User: The target is a TetR family transcriptional regulator C-terminal domain-containing protein from Streptosporangiales: MPVAEVAELAARLVHAELREDRRRTLARYELALEATRRPELRALYDARGRHFRRTAVALLAAAGSNDPERHGDRLVAFAEGLMFYALAGAGAEPGLDDLRTAVRDFLNGVLR

The starting binder is a nanobody: EVQLVESGGGLVQAGGSLRLSCVASGITFGLDFVAWYRQPPGNERDWVATILQEVTTYADSVKGRFTVSRDNAKNTLYLQMNSLEPEDTATYYCWDHEEKIWGQGTLVTVSS

The predicted pose of the binder on its target:
């Protein structure tokens, strides 16, 4: 699959996550923090995180990554950073074109 | 064991339409990240269309003519092909990006 189309898919997913349910995303961050203090919540949170990782790994494999597991982990961290910065941090909420650029920059960096 | 089975191929006149189906069995992750590819006679497989969750993307050669869709209740991926051209003649395959498996393919022949 062309790298540009992988970037489009990923950018659109992040954009949808920011727009569809800001409250759900913020609640997910609250669950993450609570799971650091309450071991009974850790397994539940980790199971949901595995779904995100699996999708990211599949995206990097589709882009032709030579290490989709490692690059997929980095994509999750990158996307979560963008979302946290926009929703809870000091950043403005990015538009779809901004996300396209950010994801393309990321992919160009890891696919070298 | 995970299997993908394509159907709906056949001979159709140029300008006509066909609907391909890909039925999945044994899948663990659902049909969240799935695609159609095609292999023209004597050529390599080319990407046609992708669904990732609710996001769809298409190769330029099929945009506006082909529509990919999914019915999760039936574990089935569809490809609606309209305004078919002789250049669309190929064996069409479904691909699951998360399970890393191909279907057996279904032949589409478009006559002038």
């Amino acid at each position: 699959m062309p790298v540009a189309e992988v970037a489009e898919l990923a950018a659109r997913l992040v954009h949808a996550e920011l727009r569809e349910d800001r409250r759900r995303t913020l609640a997910r961050y609250e669950l993450a923090l609570e799971a650091t203090r309450r071991p009974e919540l850790r397994a539940l949170y980790d199971a949901r995180g595995r779904h995100f990782r699996r999708t990211a790994v599949a995206l990097l494999a589709a882009a032709g990554s030579n290490d989709p597991e490692r690059h997929g982990d980095r994509l999750v961290a990158f996307a979560e950073g963008l979302m946290f910065y926009a929703l809870a941090g000091a950043g403005a909420e990015p538009g779809l074109d901004d996300l396209r650029t950010a994801v393309r920059d990321f992919l160009n960096g890891v696919l070298r | 064991e995970v299997q993908l089975v394509e159907s709906g191929g056949g001979l159709v006149q140029a300008g006509g339409s066909l609907r391909l189906s890909c039925v999945a069995s044994g899948i663990t992750f659902g049909l969240d990240f799935v695609a159609w590819y095609r292999q023209p006679p004597g050529n390599e497989r080319d990407w046609v269309a992708t669904i990732l969750q609710e996001v769809t993307t298409y190769a330029d050669s099929v945009k506006g003519r082909f529509t990919v869709s999914r019915d999760n209740a039936k574990n089935t991926l569809y490809l609606q092909m309209n305004s078919l051209e002789p250049e669309d003649t190929a064996t069409y395959y479904c691909w699951d990006h998360e399970e890393k498996i191909w279907g057996q393919g279904t032949l589409v022949t478009v006559s002038s």

Where do they meet?

Advisor: At a largely helical site. Binder Phe33 in CDR1 and Leu52 in CDR2 together cover target Leu9, Leu13, Thr55, Ala58 and Leu59. Binder Trp47 lies against target Met1, Pro2 and Glu5, while binder Phe29 and Glu98 meet target Arg54. Numbering is sequential along each chain, with no antibody scheme. All structures and binding effects here are computed predictions, not measurements.

User: Does p.Gln53Tyr make the binder less effective?

Advisor: No, it is predicted to be about equally effective. The CDR2 tyrosine keeps glutamine's contact with target Leu13 and adds hydrogen bonds to His51 and Thr55. These may only repay the cost of displacing water. The starting design remains the running best.

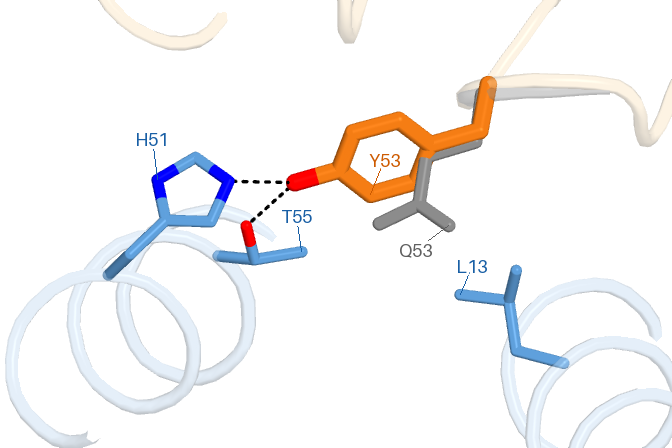
The p.Gln53Tyr substitution, with the old side chain gray, the new one orange, and target Leu13, His51 and Thr55 blue. These views use one predicted model apiece and draw its polar contacts as dashes; only those that persist from model to model count as bonds in the text.

User: Is p.Phe33Tyr + p.Thr56Asp a better binder than the running best?

Advisor: No, it is predicted to be far poorer. Binder Phe33 originally rests on target Leu9, Ala58 and Leu59, and binder Thr56 makes a backbone hydrogen bond to target Arg12. The variant cannot be placed reliably. A hydroxyl may be costly in that nonpolar patch, but this round isolates neither substitution.

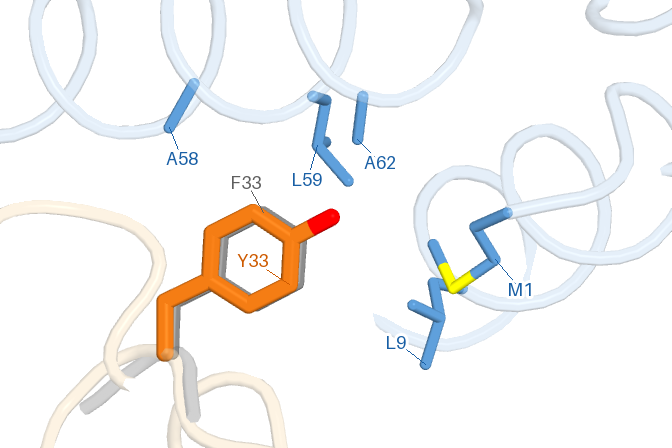
The p.Phe33Tyr substitution with target Met1, Leu9, Ala58, Leu59 and Ala62.

User: How does p.Asp32Lys + p.Phe33Tyr affect the favourability of binding?

Advisor: Predicted favourability drops sharply. The pair reverses the charge of binder Asp32, which grazes target His51, and again adds a hydroxyl to the neighbouring ring. No dependable binding arrangement emerges. Tyrosine is common to both setbacks, making it a suspect, though its partners could also contribute.

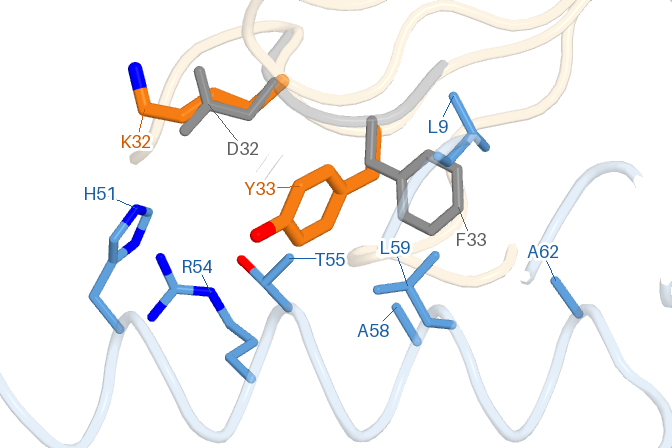
The p.Asp32Lys + p.Phe33Tyr variant laid onto the earlier pose, with target Leu9, His51, Arg54, Thr55, Ala58, Leu59 and Ala62.

User: Is p.Phe29Leu + p.Phe33Lys going to bind worse?

Advisor: Yes, far worse in the prediction, with its position on the target uncertain. CDR1 loses both the ring against target Arg54 and the ring on the nonpolar patch. Burying lysine's charge is a plausible penalty, but the effects cannot be separated.

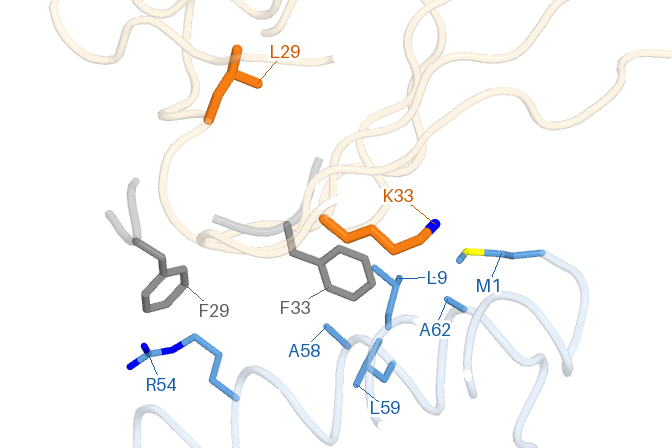
The p.Phe29Leu + p.Phe33Lys pair with target Met1, Leu9, Arg54, Ala58, Leu59 and Ala62.

User: Suppose p.Phe33Met is introduced. What happens to binding?

Advisor: Little change is expected. Methionine keeps target Ala58 and Leu59 and trades Leu9 for Met1. Binder Phe29 leaves target Arg54, while target Glu5 gains a salt bridge with binder Lys63 but also a like-charged neighbour in binder Asp60. Position 33 apparently accepts a sizeable nonpolar side chain without a ring.

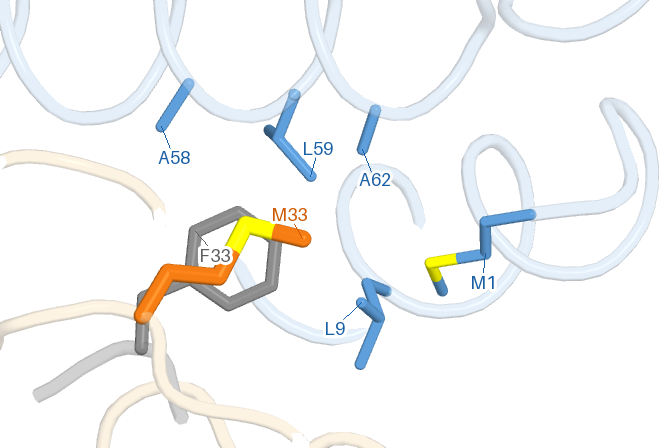
The p.Phe33Met substitution with target Met1, Leu9, Ala58, Leu59 and Ala62.

User: Does p.Tyr58Asn render the binder less effective?

Advisor: No, its computed binding is about the same. Either side chain at this CDR2 position only brushes target Glu5, so removing the ring probably costs the interface little.

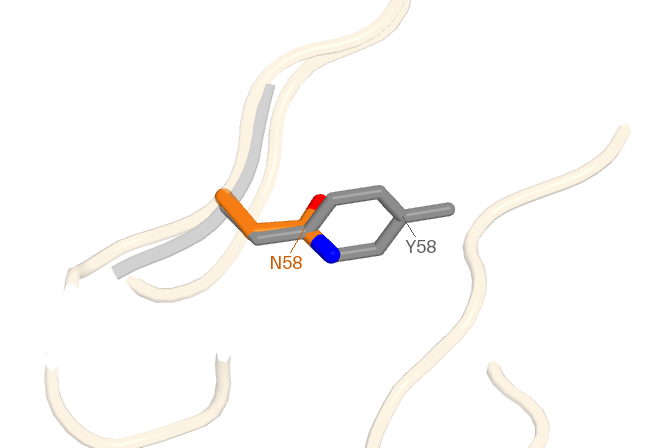
The p.Tyr58Asn substitution, with no target residue close enough to draw.

User: Is the p.Thr57Asn version better than the running best?

Advisor: No, it is modelled as a poorer binder. This CDR2 residue exchanges packing against target Leu9 for a hydrogen bond to Glu5. Binder Phe33 shifts from target Leu9 to Met1, and binder Leu52 and Glu98 lose their packing against target Thr55 and Arg54, respectively. Threonine's compact, branched shape may help seat the surrounding interface.

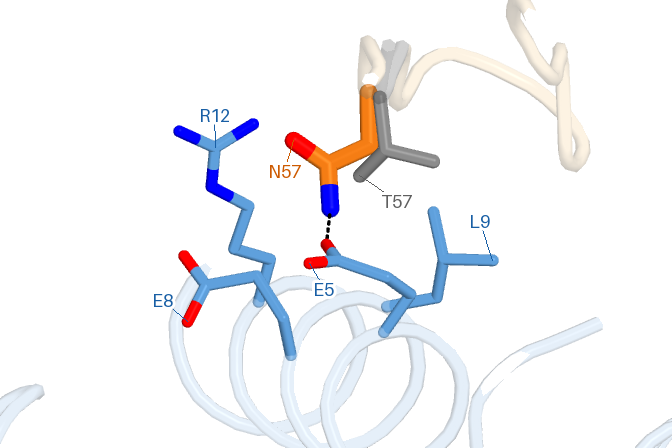
The p.Thr57Asn substitution with target Glu5, Glu8, Leu9 and Arg12.

User: What does p.Asp32Asn + p.Leu52Tyr do to the favourability of binding?

Advisor: It falls steeply in the prediction, leaving no trustworthy pose. Binder Asp32 only skims target His51, whereas binder Leu52 nestles among target Leu9, Leu13, Thr55 and Leu59. Tyrosine may be too bulky there, although the pair does not establish that.

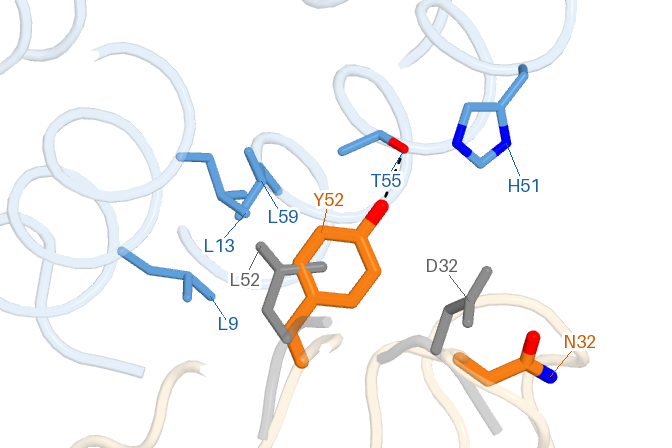
The p.Asp32Asn + p.Leu52Tyr pair with target Leu9, Leu13, His51, Thr55 and Leu59.

User: Will the p.Thr56Ser variant bind worse?

Advisor: No, it is expected to bind about equally. The backbone hydrogen bond to target Arg12 disappears and serine finds no lasting contact, suggesting that this bond contributes little.

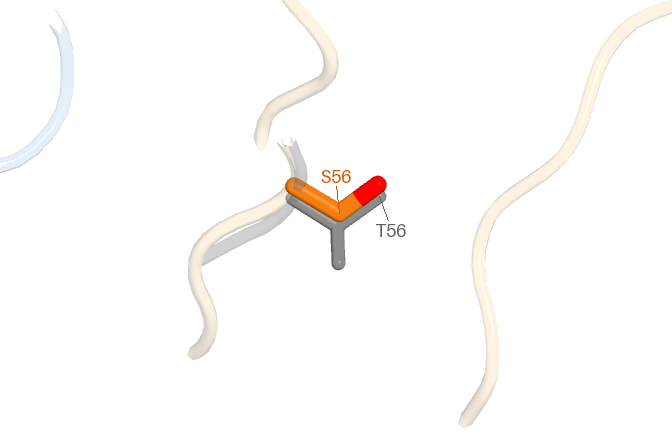
The p.Thr56Ser substitution, with no target residue near enough to show.

User: Suppose the binder carries p.Leu52Phe. What follows?

Advisor: Predicted binding weakens greatly. Phenylalanine touches the same target residues as leucine, Leu9, Leu13, Thr55 and Leu59, but binder Thr56 loses its bond to target Arg12 and binder Glu98 its packing against target Arg54. A ring may wedge the surfaces out of alignment, which would also fit the round containing tyrosine here.

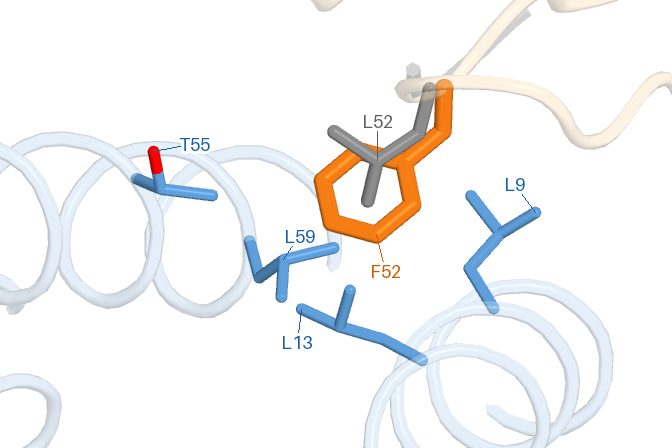
The p.Leu52Phe substitution with target Leu9, Leu13, Thr55 and Leu59.

User: Does p.Glu98Asn make the binder less effective?

Advisor: No, it is predicted to do about as well. In CDR3, glutamate's packing and salt bridge with target Arg54 give way to a hydrogen bond. Binder Asp32 picks up a salt bridge to that arginine, perhaps compensating. No substitution has been carried forward so far.

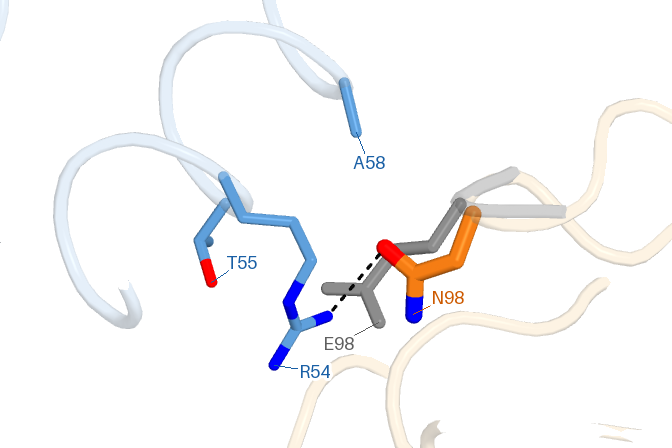
The p.Glu98Asn substitution with target Arg54, Thr55 and Ala58.

User: Is p.Val55Ile a better binder than the running best?

Advisor: Yes, it is predicted to be better, and it becomes the running best. In CDR2, isoleucine keeps valine's contacts with target Leu9 and Arg12 and also reaches Leu13. Its extra carbon probably buries more of this leucine-rich surface.

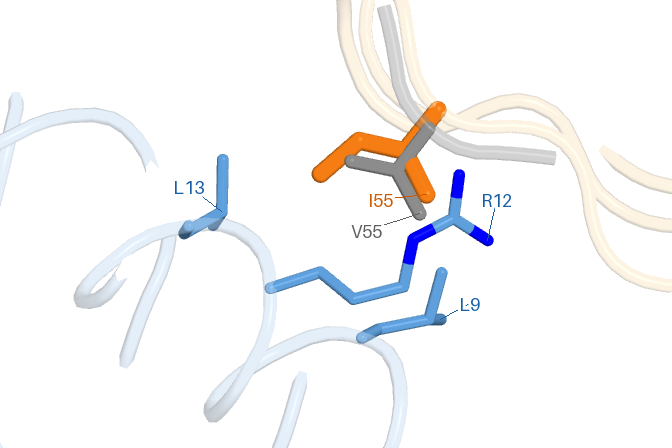
The p.Val55Ile substitution with target Leu9, Arg12 and Leu13.

User: How is the favourability of binding affected by adding p.His97Ala + p.Glu98Asn?

Advisor: Computed favourability goes up, so both join Ile55 in the running best. Binder His97 had rested on target Ala62; alanine merely grazes Ala58, and binder Trp95 now meets Ala62. Asparagine keeps the packing against target Arg54. Binder Thr56 loses its bond to target Arg12, and binder Thr57 leaves target Leu9. CDR3 may settle more comfortably, but neither substitution is tested alone in this background.

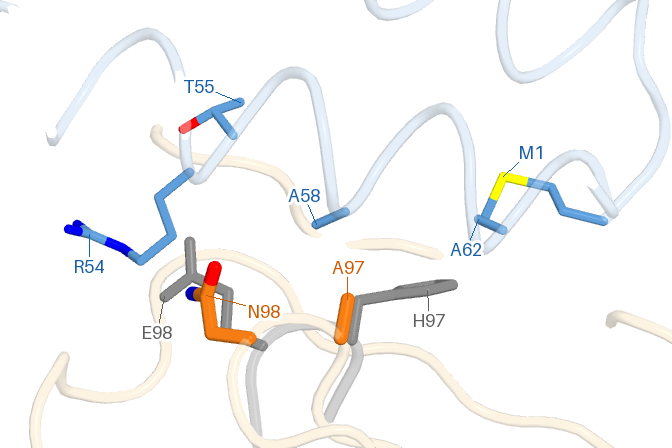
The p.His97Ala + p.Glu98Asn pair with target Met1, Arg54, Thr55, Ala58 and Ala62.

User: Is p.Gln53Tyr + p.Ala97Tyr going to bind worse?

Advisor: No, about equally in the prediction, and the pair is not kept. Both positions start with only glancing contacts. Binder Tyr53 lies against target Leu13 and His51 and hydrogen-bonds to His51 and Thr55, while binder Tyr97 reaches target Met1 and Ala62. Binder Thr56 and Thr57 regain their earlier contacts, but binder Leu52 loses target Thr55 and binder Trp95 loses target Ala62. Gains and losses may cancel.

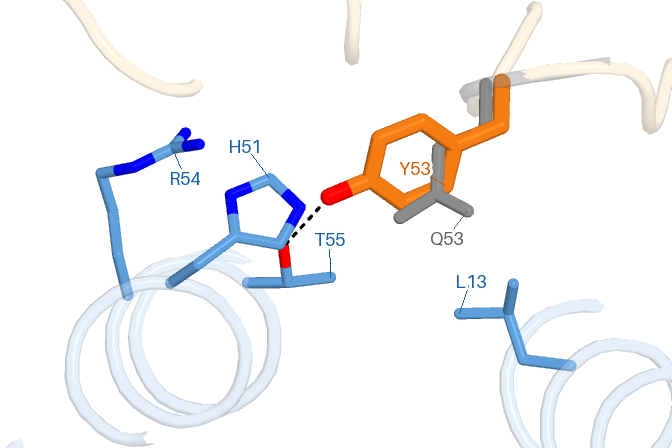
The p.Gln53Tyr substitution with target Leu13, His51, Arg54 and Thr55.

User: Suppose p.Ile55Val is introduced. What happens?

Advisor: Binding is expected to weaken, so isoleucine stays. Valine holds target Leu9 and Arg12 but falls short of Leu13. Binder Gln53, Thr56 and Thr57 regain contacts with target Leu13, Arg12 and Leu9, respectively, without making up the loss. This reversal supports the idea that isoleucine's reach matters.

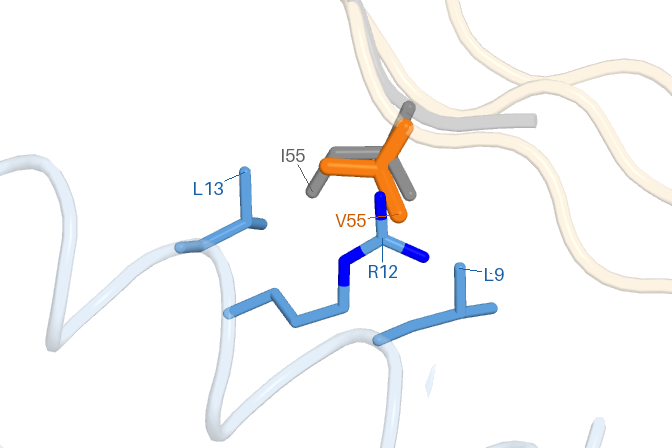
The p.Ile55Val substitution with target Leu9, Arg12 and Leu13.

User: Does p.Thr57Val + p.Ala97Tyr render the binder less effective?

Advisor: No, it is modelled as equally effective, leaving the running best unchanged. Valine gives up threonine's hydrogen bond to target Glu5 but sits against Glu5 and Leu9. Tyrosine again meets target Met1 and Ala62 as binder Trp95 loses its contact, and binder Thr56 regains its bond. Shape may matter more than the hydroxyl at position 57, though the paired substitution could mask an effect.

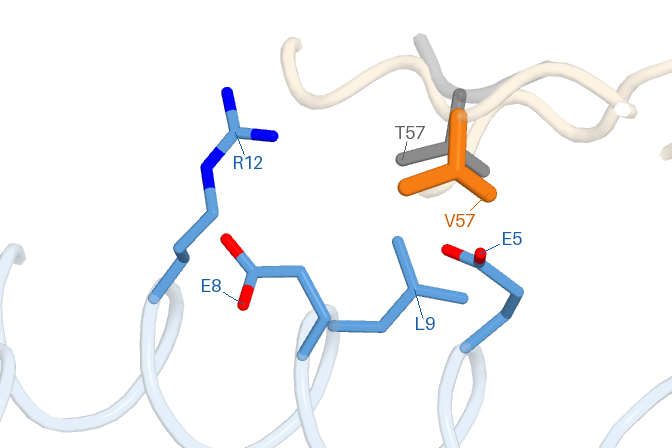
The p.Thr57Val substitution with target Glu5, Glu8, Leu9 and Arg12.

User: Is the p.Phe33Pro version better than the running best?

Advisor: No, it is predicted to be poorer. Proline keeps target Leu59 but swaps Ala58 for Thr55, and binder Phe29 leaves target Arg54. Binder Thr56 bonds to target Arg12 and binder Thr57 gains target Glu8 and Leu9, apparently without compensating. Proline may fill the space less well or distort CDR1.

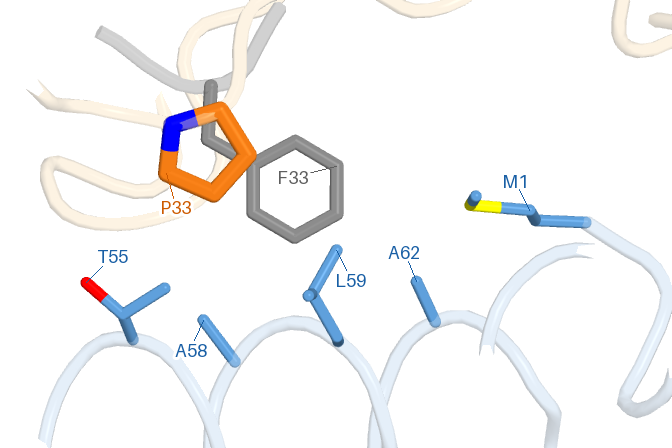
The p.Phe33Pro substitution with target Met1, Thr55, Ala58, Leu59 and Ala62.

User: How does p.Gln53Tyr alone affect favourability in this background?

Advisor: Predicted favourability is essentially unaffected, so glutamine stays. It only brushes target Leu13, His51 and Thr55, whereas tyrosine presses against them and hydrogen-bonds to Thr55. The contacts do not explain why this brings no benefit.

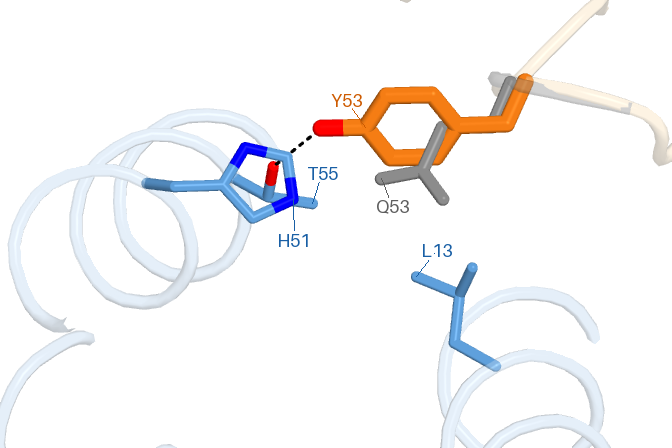
The p.Gln53Tyr substitution with target Leu13, His51 and Thr55.

User: Will p.Glu99Asp bind the target worse?

Advisor: No, about equally by computation, and it is not carried forward. Neither side chain at this CDR3 position makes a persistent target contact, and the charge is preserved.

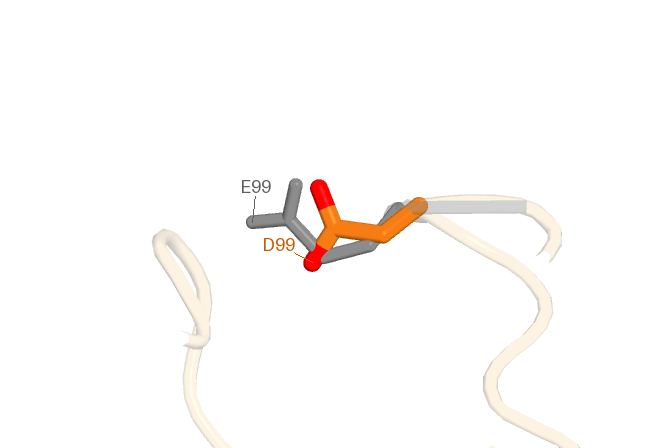
The p.Glu99Asp substitution, with no target residue close enough to draw.

User: Which design is best overall?

Advisor: The one carrying p.Val55Ile + p.His97Ala + p.Glu98Asn, which has a confidently modelled interface and is predicted to bind better than the start: EVQLVESGGGLVQAGGSLRLSCVASGITFGLDFVAWYRQPPGNERDWVATILQEITTYADSVKGRFTVSRDNAKNTLYLQMNSLEPEDTATYYCWDANEKIWGQGTLVTVSS

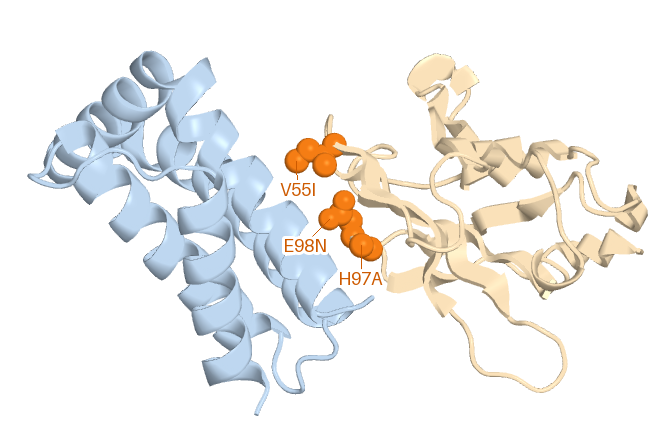
The whole final complex, with the target pale blue, the binder pale orange, and side chains that differ from the start as orange spheres.

User: What does this target want from a binder?

Advisor: The predictions favour well-fitted nonpolar side chains over target Leu9, Leu13, Ala58 and Leu59. On the binder, that means leucine at 52, isoleucine rather than valine at 55, and phenylalanine or methionine at 33. They also favour the CDR3 combination of Ala97 and Asn98, with binder Trp95 on target Ala62 and binder Phe29 and Asn98 on target Arg54. A compact, branched residue seems to suit binder position 57. Framework Tyr37, Trp47 and Thr50 contact the target's N-terminal end, though their importance is untested.

The predictions argue against an aromatic ring at 52, proline at 33 and asparagine at 57. Tyrosine and lysine at 33 look risky too, on evidence from pairs only. Extra hydrogen bonds from position 53 bring no predicted gain, so the fit against the nonpolar patch appears to be the better priority.